# Tuning a nanobody against a surface-adhesin protein E-like domain

The target is a Desulfuromonadia protein containing a surface-adhesin protein E-like domain. The site spans several strands and their neighboring helices and loops, with a mix of hydrophobic, polar and charged side chains.

Target sequence: MKRSWGIWALTAALTIMAPSAVPVSPAYAADDQWVLLDEDPSTSRYYYDTTSIVQDDEDSVTVRTKAVYTAEGKADALDTIGHPKGFEDLADTNFYYTINCSDDMSRLEKVVHRDSTGRTIKEYLLAGKTPWEQIEADTRMSLLRDAVCD

The binder is a 123-residue nanobody, which starts as: QLQLVESGGGLVQPGGSLRLSCEASGFPFDYWIDGWYRQAPGKQRELVAFITDEGNTKYADSVKGRFTISRDNAKNTVYLQMNSLRPEDTAIYYCAKILPFVSYRDDGNYRYWGKGTPVTVSS

The predicted pose of the binder on its target:
Amino acid sequence: MKRSWGIWALTAALTIMAPSAVPVSPAYAADDQWVLLDEDPSTSRYYYDTTSIVQDDEDSVTVRTKAVYTAEGKADALDTIGHPKGFEDLADTNFYYTINCSDDMSRLEKVVHRDSTGRTIKEYLLAGKTPWEQIEADTRMSLLRDAVCD
Amino acid sequence: QLQLVESGGGLVQPGGSLRLSCEASGFPFDYWIDGWYRQAPGKQRELVAFITDEGNTKYADSVKGRFTISRDNAKNTVYLQMNSLRPEDTAIYYCAKILPFVSYRDDGNYRYWGKGTPVTVSS
């Protein structure tokens, strides 16, 4: 069977290096774009996108956040939304908020579910359709408000 | 104004049936998960059933095979058909609309509640 030369076996060392040879730096974990707000190993790591921050008017700021799921958090999230078709590779959810810094209110503008390759699974366009919500103490939203409001 | 109004509750004997209705008004889009929840005296509110914006359904184990959730989008109405009712099904039943997003908001998701309709199962 394997009487020809063992050329297939010796090329395995090159295979080990190929997928990991991508120049990956710690800068991705601590880059200027994504800042960690909160981490819960049973659910997700929660970030905000510093490059997305825009002053919408005198009192309001728009900002993008994301929840990057752990395996347990993904399972719970899928249970909550009923395991929709196409969500099997859910990796993160991005949220777009408007925060009114003067009256401490937030409004959800858009939600984007993404897979492990960063491709959109589903998007919800909510601008002008969701109510303003009070920002509650000791929540991920309160951490976001503190980070983006002066 | 966003409103959810439940109807169809009442007193019924064990083994009987009821059909609950939840009529929605003022909801500006169609992305909702529609749910039925119940709360018995002295207990926490619990999920009974939900139906997603894509039509997928889920049921609490205690009601599987006895209860059916359905939706009529033309009437903006969600139904809960309750068959083979038992005394332990006695509760106030609430309908809810929930945005289908995965969120780590501690304060509950964007979720809107009806005022509830009481169901009593007793001989």

All the structures and binding outcomes here are computed, and none comes from a lab measurement. Numbering is sequential along each chain and follows no antibody scheme. Residues belong to the binder unless marked as the target's. Each mutant is compared with its parent, the best design so far.

1. In which direction does P100L+Y110S+Y112R push predicted binding? In the parent's CDR3, P100 rests on target Y124 and Y112 on target P131. Y110 lies against target L108 and E133, and hydrogen-bonds to that leucine's backbone. Result: Downward, so the parent stays. The mutant cannot be placed reliably on the target. Losing three rings may cost packing, but no single change can be blamed.

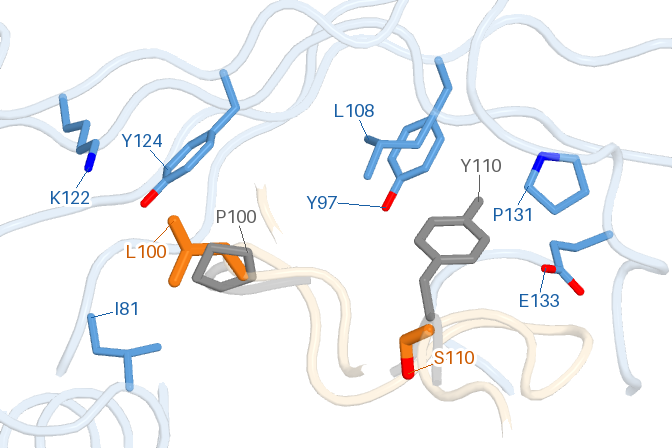
Y110S and P100L laid onto the parent's pose near target L108, Y124 and E133, with old side chains gray, new ones orange and target residues blue. Dashes in these pictures mark polar contacts in a single prediction; only those that persist from model to model count as bonds in the text.

2. How would binding shift if CDR2 took on F50I+T52N+E54I? F50 sits against target G82, T52 grazes target I81 and G82, and E54 forms a salt bridge with target K122. Result: It is predicted to weaken, and the changes are dropped. No dependable pose emerges. Isoleucine cannot keep the salt bridge, which is one possible cost among the three changes.

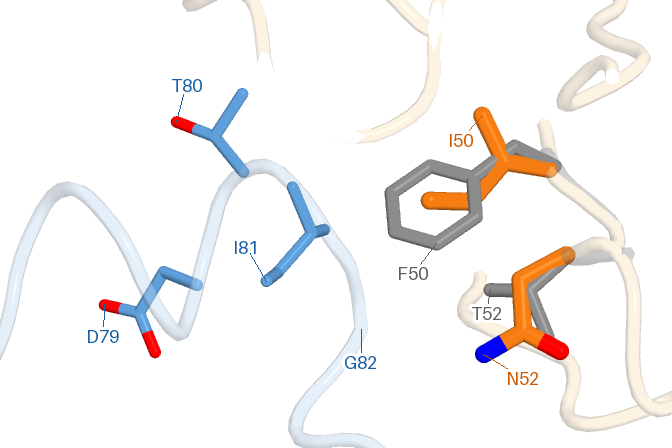
F50I and T52N laid onto the parent's pose beside target T80, I81 and G82.

3. Does Y110S alone help or harm? It removes the ring that meets target L108 and E133. Result: Neither, really, in the prediction, and the parent stays. S110 has no stable contact and F101 leaves target F95, but Y31 and D53 gain hydrogen bonds to target K129 and Y124, respectively, which may compensate. The first mutant's decline therefore probably involves P100L, Y112R or the combination.

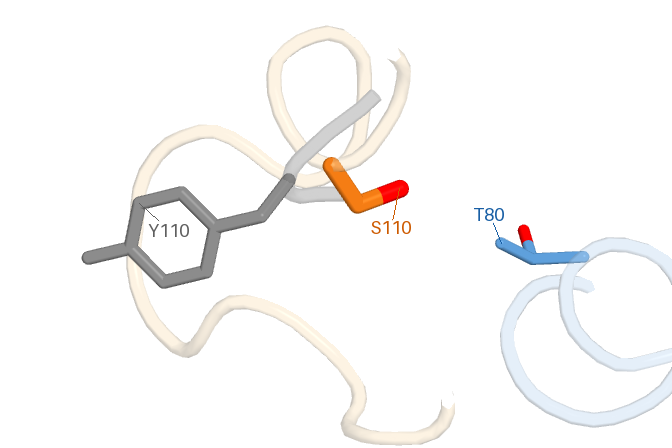
Y110S with target T80, the parent laid onto the mutant's pose.

4. How does P28T rate: helpful, hurtful or neutral? P28, in CDR1, leans on target K129. Result: Neutral for predicted binding, so it is not adopted. T28 hydrogen-bonds to the backbone of target K129, while F29 loses touch with target L126. This looks like an even trade.

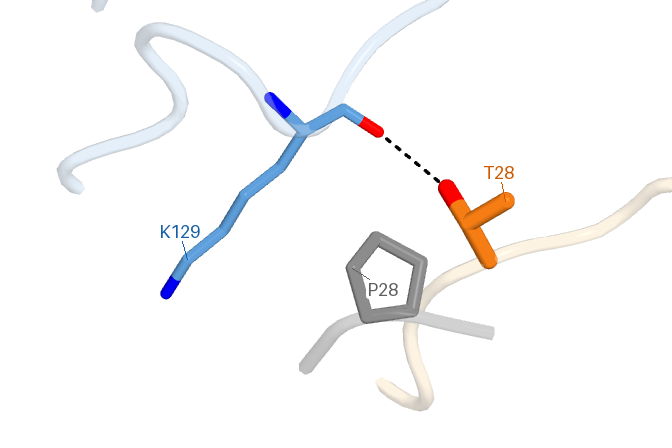
P28T beside target K129.

5. Should a D106Q mutant bind better or worse than the parent? D106, in CDR3, touches target T139. Result: Neither; computed binding is about the same, and the parent stays. The longer, uncharged glutamine meets target T43 and hydrogen-bonds to it, apparently swapping one modest contact for another.

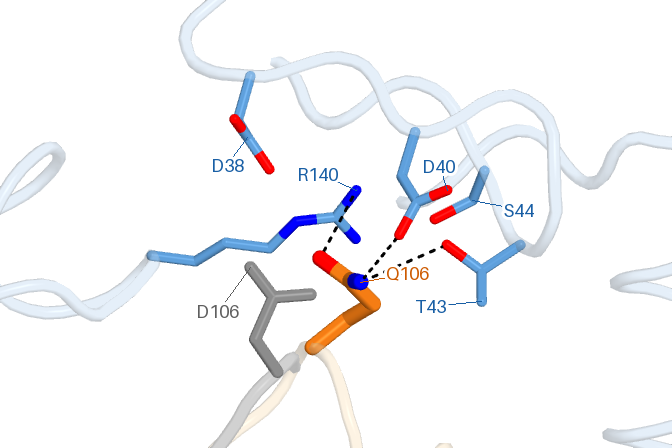
D106Q near target D40, T43 and R140, the parent laid onto the mutant's pose.

6. What is the binding outcome of Y104Q+D106T+Y112L? These CDR3 residues touch target T43, T139 and P131, respectively. Result: Impaired binding is predicted, and the set is dropped. There is no trustworthy pose to inspect. Removing two aromatic rings may give up useful surface, though the effects cannot be separated.

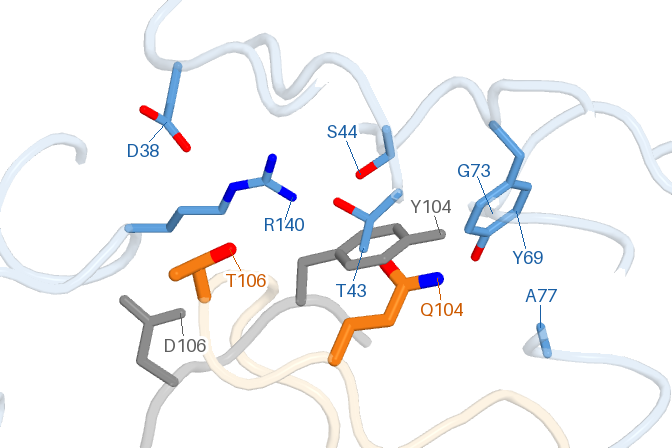
Y104Q and D106T near target T43, Y69 and R140.

7. Which way does F29Q+Y31R+P100M move predicted binding? In CDR1, F29 contacts target L126 and K129, and Y31 contacts target Y124 and L126. P100 also rests on target Y124. Result: Downward, and the parent stays. The mutant's placement is uncertain. Polar side chains may suit this largely hydrophobic patch poorly, and losing proline may loosen CDR3.

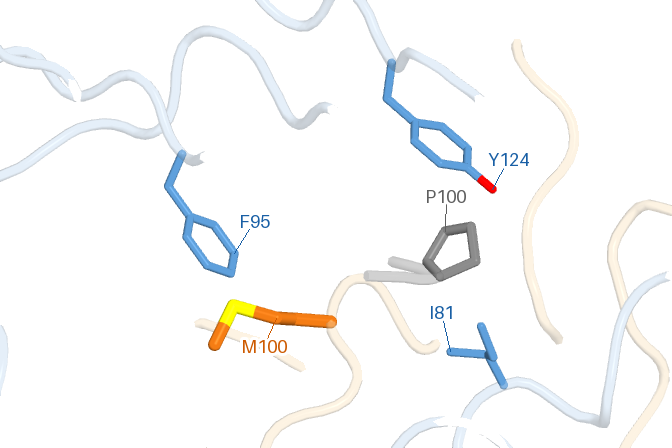
P100M laid onto the parent's pose among target I81, F95 and Y124.

8. How would binding respond to I98Y? I98, near the start of CDR3, makes no consistent contact with the target. Result: It is predicted to strengthen, and this mutant becomes the parent. Y98 hydrogen-bonds to the backbone of target T80. Y110 also gains packing against target T130 and P131, plus a hydrogen bond to the latter's backbone. Tyrosine's reach and hydroxyl likely provide an anchor that isoleucine cannot.

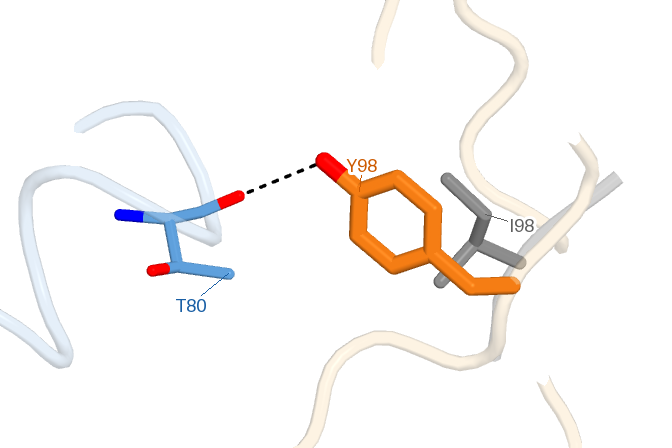
I98Y beside target T80.

9. Put plainly, does L99Y+F101N+Y112R help or harm? In CDR3, L99 brushes target L126, F101 nestles against target F95, L108 and V111, and Y112 now hydrogen-bonds to target E133. Result: It harms predicted binding greatly and is discarded. Y99 reaches target L108, L126 and T130, and R112 forms a salt bridge with target E133. However, N101 keeps only target F95, and F29 loses its packing. A polar asparagine facing hydrophobic strand residues is a plausible cause, though it is not tested alone.

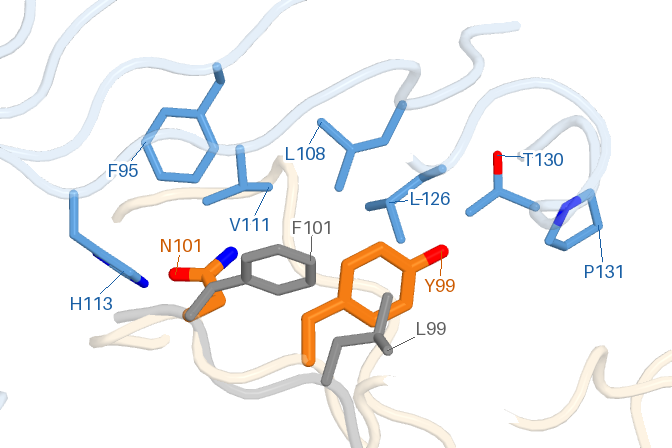
F101N and L99Y among target F95, L108, V111 and L126.

10. Is Y104R helpful, hurtful or neutral? In this parent, Y104 of CDR3 has no lasting target contact. Result: Neutral, as modelled, so the parent stays. R104 lies against target D76 and forms a salt bridge with it. The attraction may only just repay the cost of drawing both charges away from water.

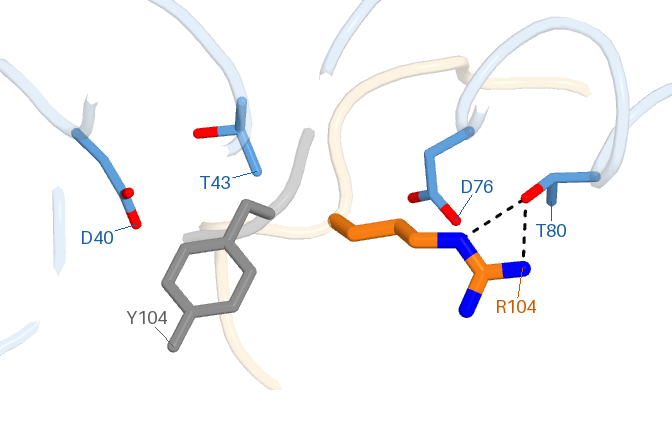
Y104R near target D40, T43, D76 and T80.

11. Would P28T+N56I+V102G bind better or worse than the parent? P28 leans on target K129, N56 in CDR2 has no steady partner, and V102 in CDR3 touches target A77. Result: Better; predicted binding improves, and all three changes carry forward. T28 only skims target K129, I56 settles on target G82 and P84, and the G102 backbone hydrogen-bonds to target T80. Elsewhere, R105 gains a salt bridge with target D40, and F50 and F101 add packing. Since P28T alone is neutral in an earlier parent, the hydrophobic contact at 56 or the backbone freedom at 102 seems the likelier source.

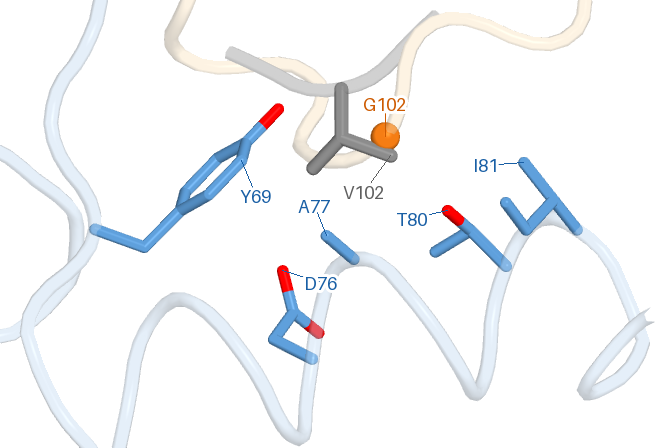
V102G near target Y69, A77 and T80.

12. What does T52V do to binding? T52, in CDR2, makes only glancing contact with target I81. Result: Severely impaired binding is predicted, and the parent stays. V52 touches that residue just as lightly, but two hydrogen bonds vanish: Y98 to the backbone of target T80, and the P100 backbone to target H113. The local contact does not explain this. Valine is close to threonine in shape, so perhaps the hydroxyl helps organize the binder's loops.

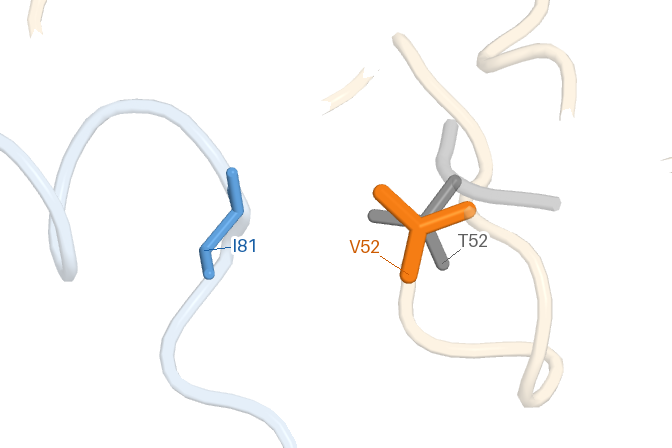
T52V beside target I81.

13. In which direction does F101Y+Y110W+Y112R push predicted binding? F101 contacts target F95, L108, V111, Y124 and L126. Y110 hydrogen-bonds to the backbones of target L108 and P131 and packs around them, while Y112 hydrogen-bonds to target E133. Result: Sharply downward, and the set is dropped. Y101 loses target Y124 and L126, W110 finds no stable contact, and D53 loses its salt bridge to target K122. R112 pairs with target E133. An added hydroxyl in a greasy patch or an ill-fitting tryptophan could each be responsible.

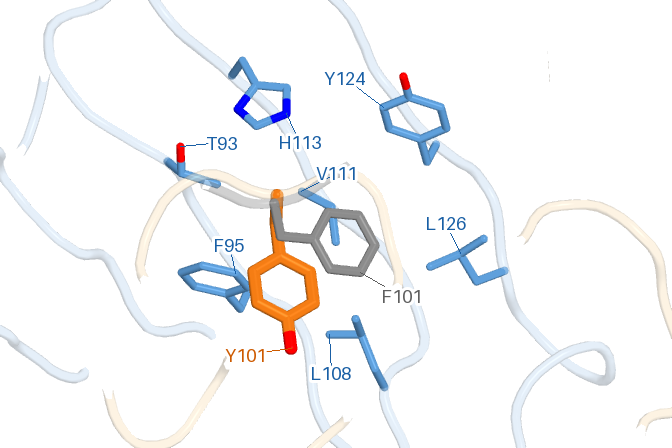
F101Y among target F95, L108, V111, Y124 and L126.

14. How would binding shift with F101V? The parent's ring spans target F95, L108, V111, Y124 and L126. Result: It is expected to strengthen, making this the new parent. V101 retains only target F95 and V111, and D53 loses its salt bridge to target K122, so the contacts do not account for the gain. Valine stays nonpolar, unlike asparagine or tyrosine, and its smaller size may let CDR3 sit more comfortably.

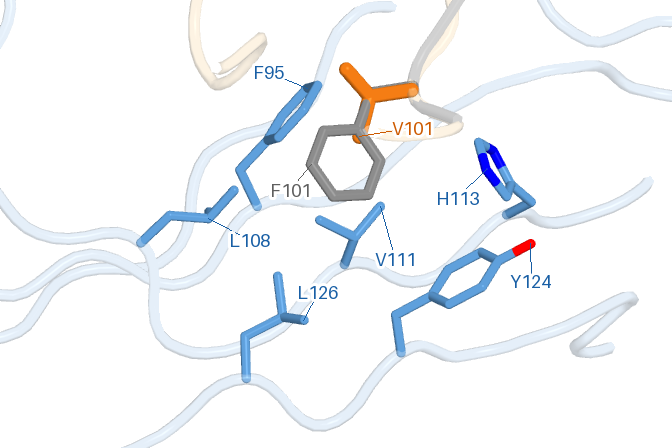
F101V among target F95, L108, V111 and H113.

15. Does P100T help or harm? P100 rests on target Y124, and its backbone hydrogen-bonds to target H113. Result: It harms computed binding badly, so proline stays. T100 keeps both interactions and N109 adds contact with target E133, leaving no obvious loss at the interface. Proline's rigidity may hold CDR3 in shape, which also fits the declines of the mutants containing P100L and P100M.

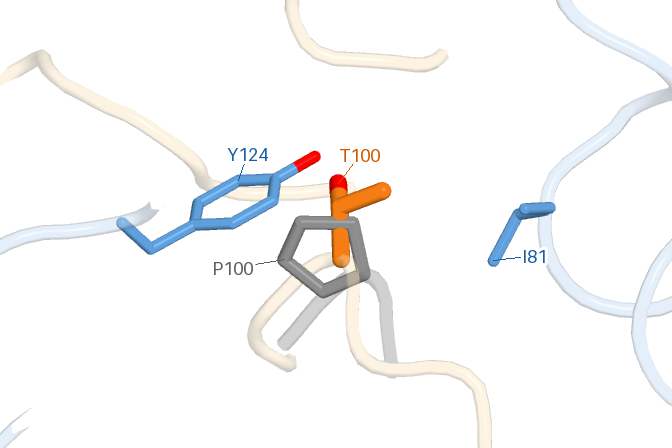
P100T near target I81 and Y124.

16. How does I33E rate: helpful, hurtful or neutral? I33, in CDR1, presses against target I81. Result: Very hurtful to predicted binding, and it is not kept. No convincing pose is found. The likely reason is that a charged carboxylate replaces a hydrophobic partner for the target's isoleucine.

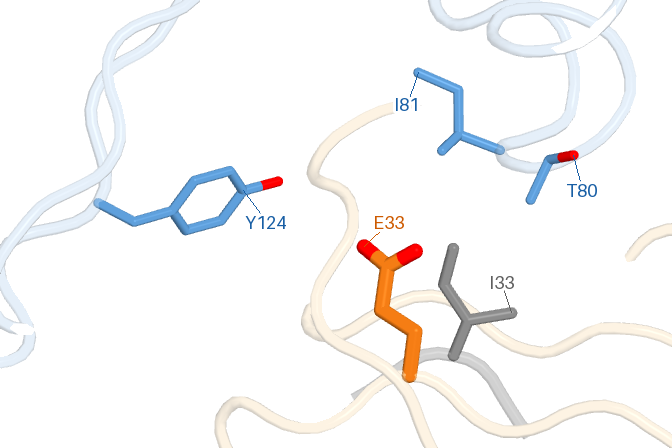
I33E near target T80, I81 and Y124.

The best design overall is mutant 14, which carries P28T+N56I+I98Y+F101V+V102G. It is predicted to bind far better than the starting nanobody, with moderate confidence in the modelled interface.

Final sequence: QLQLVESGGGLVQPGGSLRLSCEASGFTFDYWIDGWYRQAPGKQRELVAFITDEGITKYADSVKGRFTISRDNAKNTVYLQMNSLRPEDTAIYYCAKYLPVGSYRDDGNYRYWGKGTPVTVSS

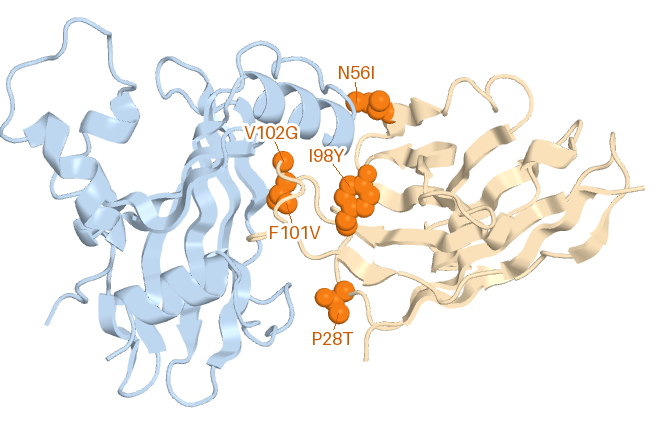
The whole final complex, with the target pale blue, the binder pale orange and side chains that differ from the start as orange spheres.

What does this target want from a binder? Over the strands, the predictions favor nonpolar side chains: proline at 100 against target Y124, and a compact valine at 101 against target F95 and V111. Along target T80 to P84, they favor hydrophobic I33 and a tyrosine at 98 that reaches the backbone. I56 and G102 are favored too, though only as part of a combined change.

The final model also keeps aromatics at 29, 31 and 50, tyrosines at 110 and 112 near target E133, and salt bridges from E54, R105 and D107 to target K122, D40 and R140, respectively. Their individual worth is less certain, and serine at 110 is tolerated in the starting design.

The predictions argue against a negative charge at 33, losing the hydroxyl at 52 and replacing the proline at 100. Polar groups at 101 and arginine at 112 are suspect, but appear only alongside other changes. Extra contacts alone are a poor guide here: a new salt bridge at 104 leaves predicted binding level, while a smaller side chain at 101 improves it.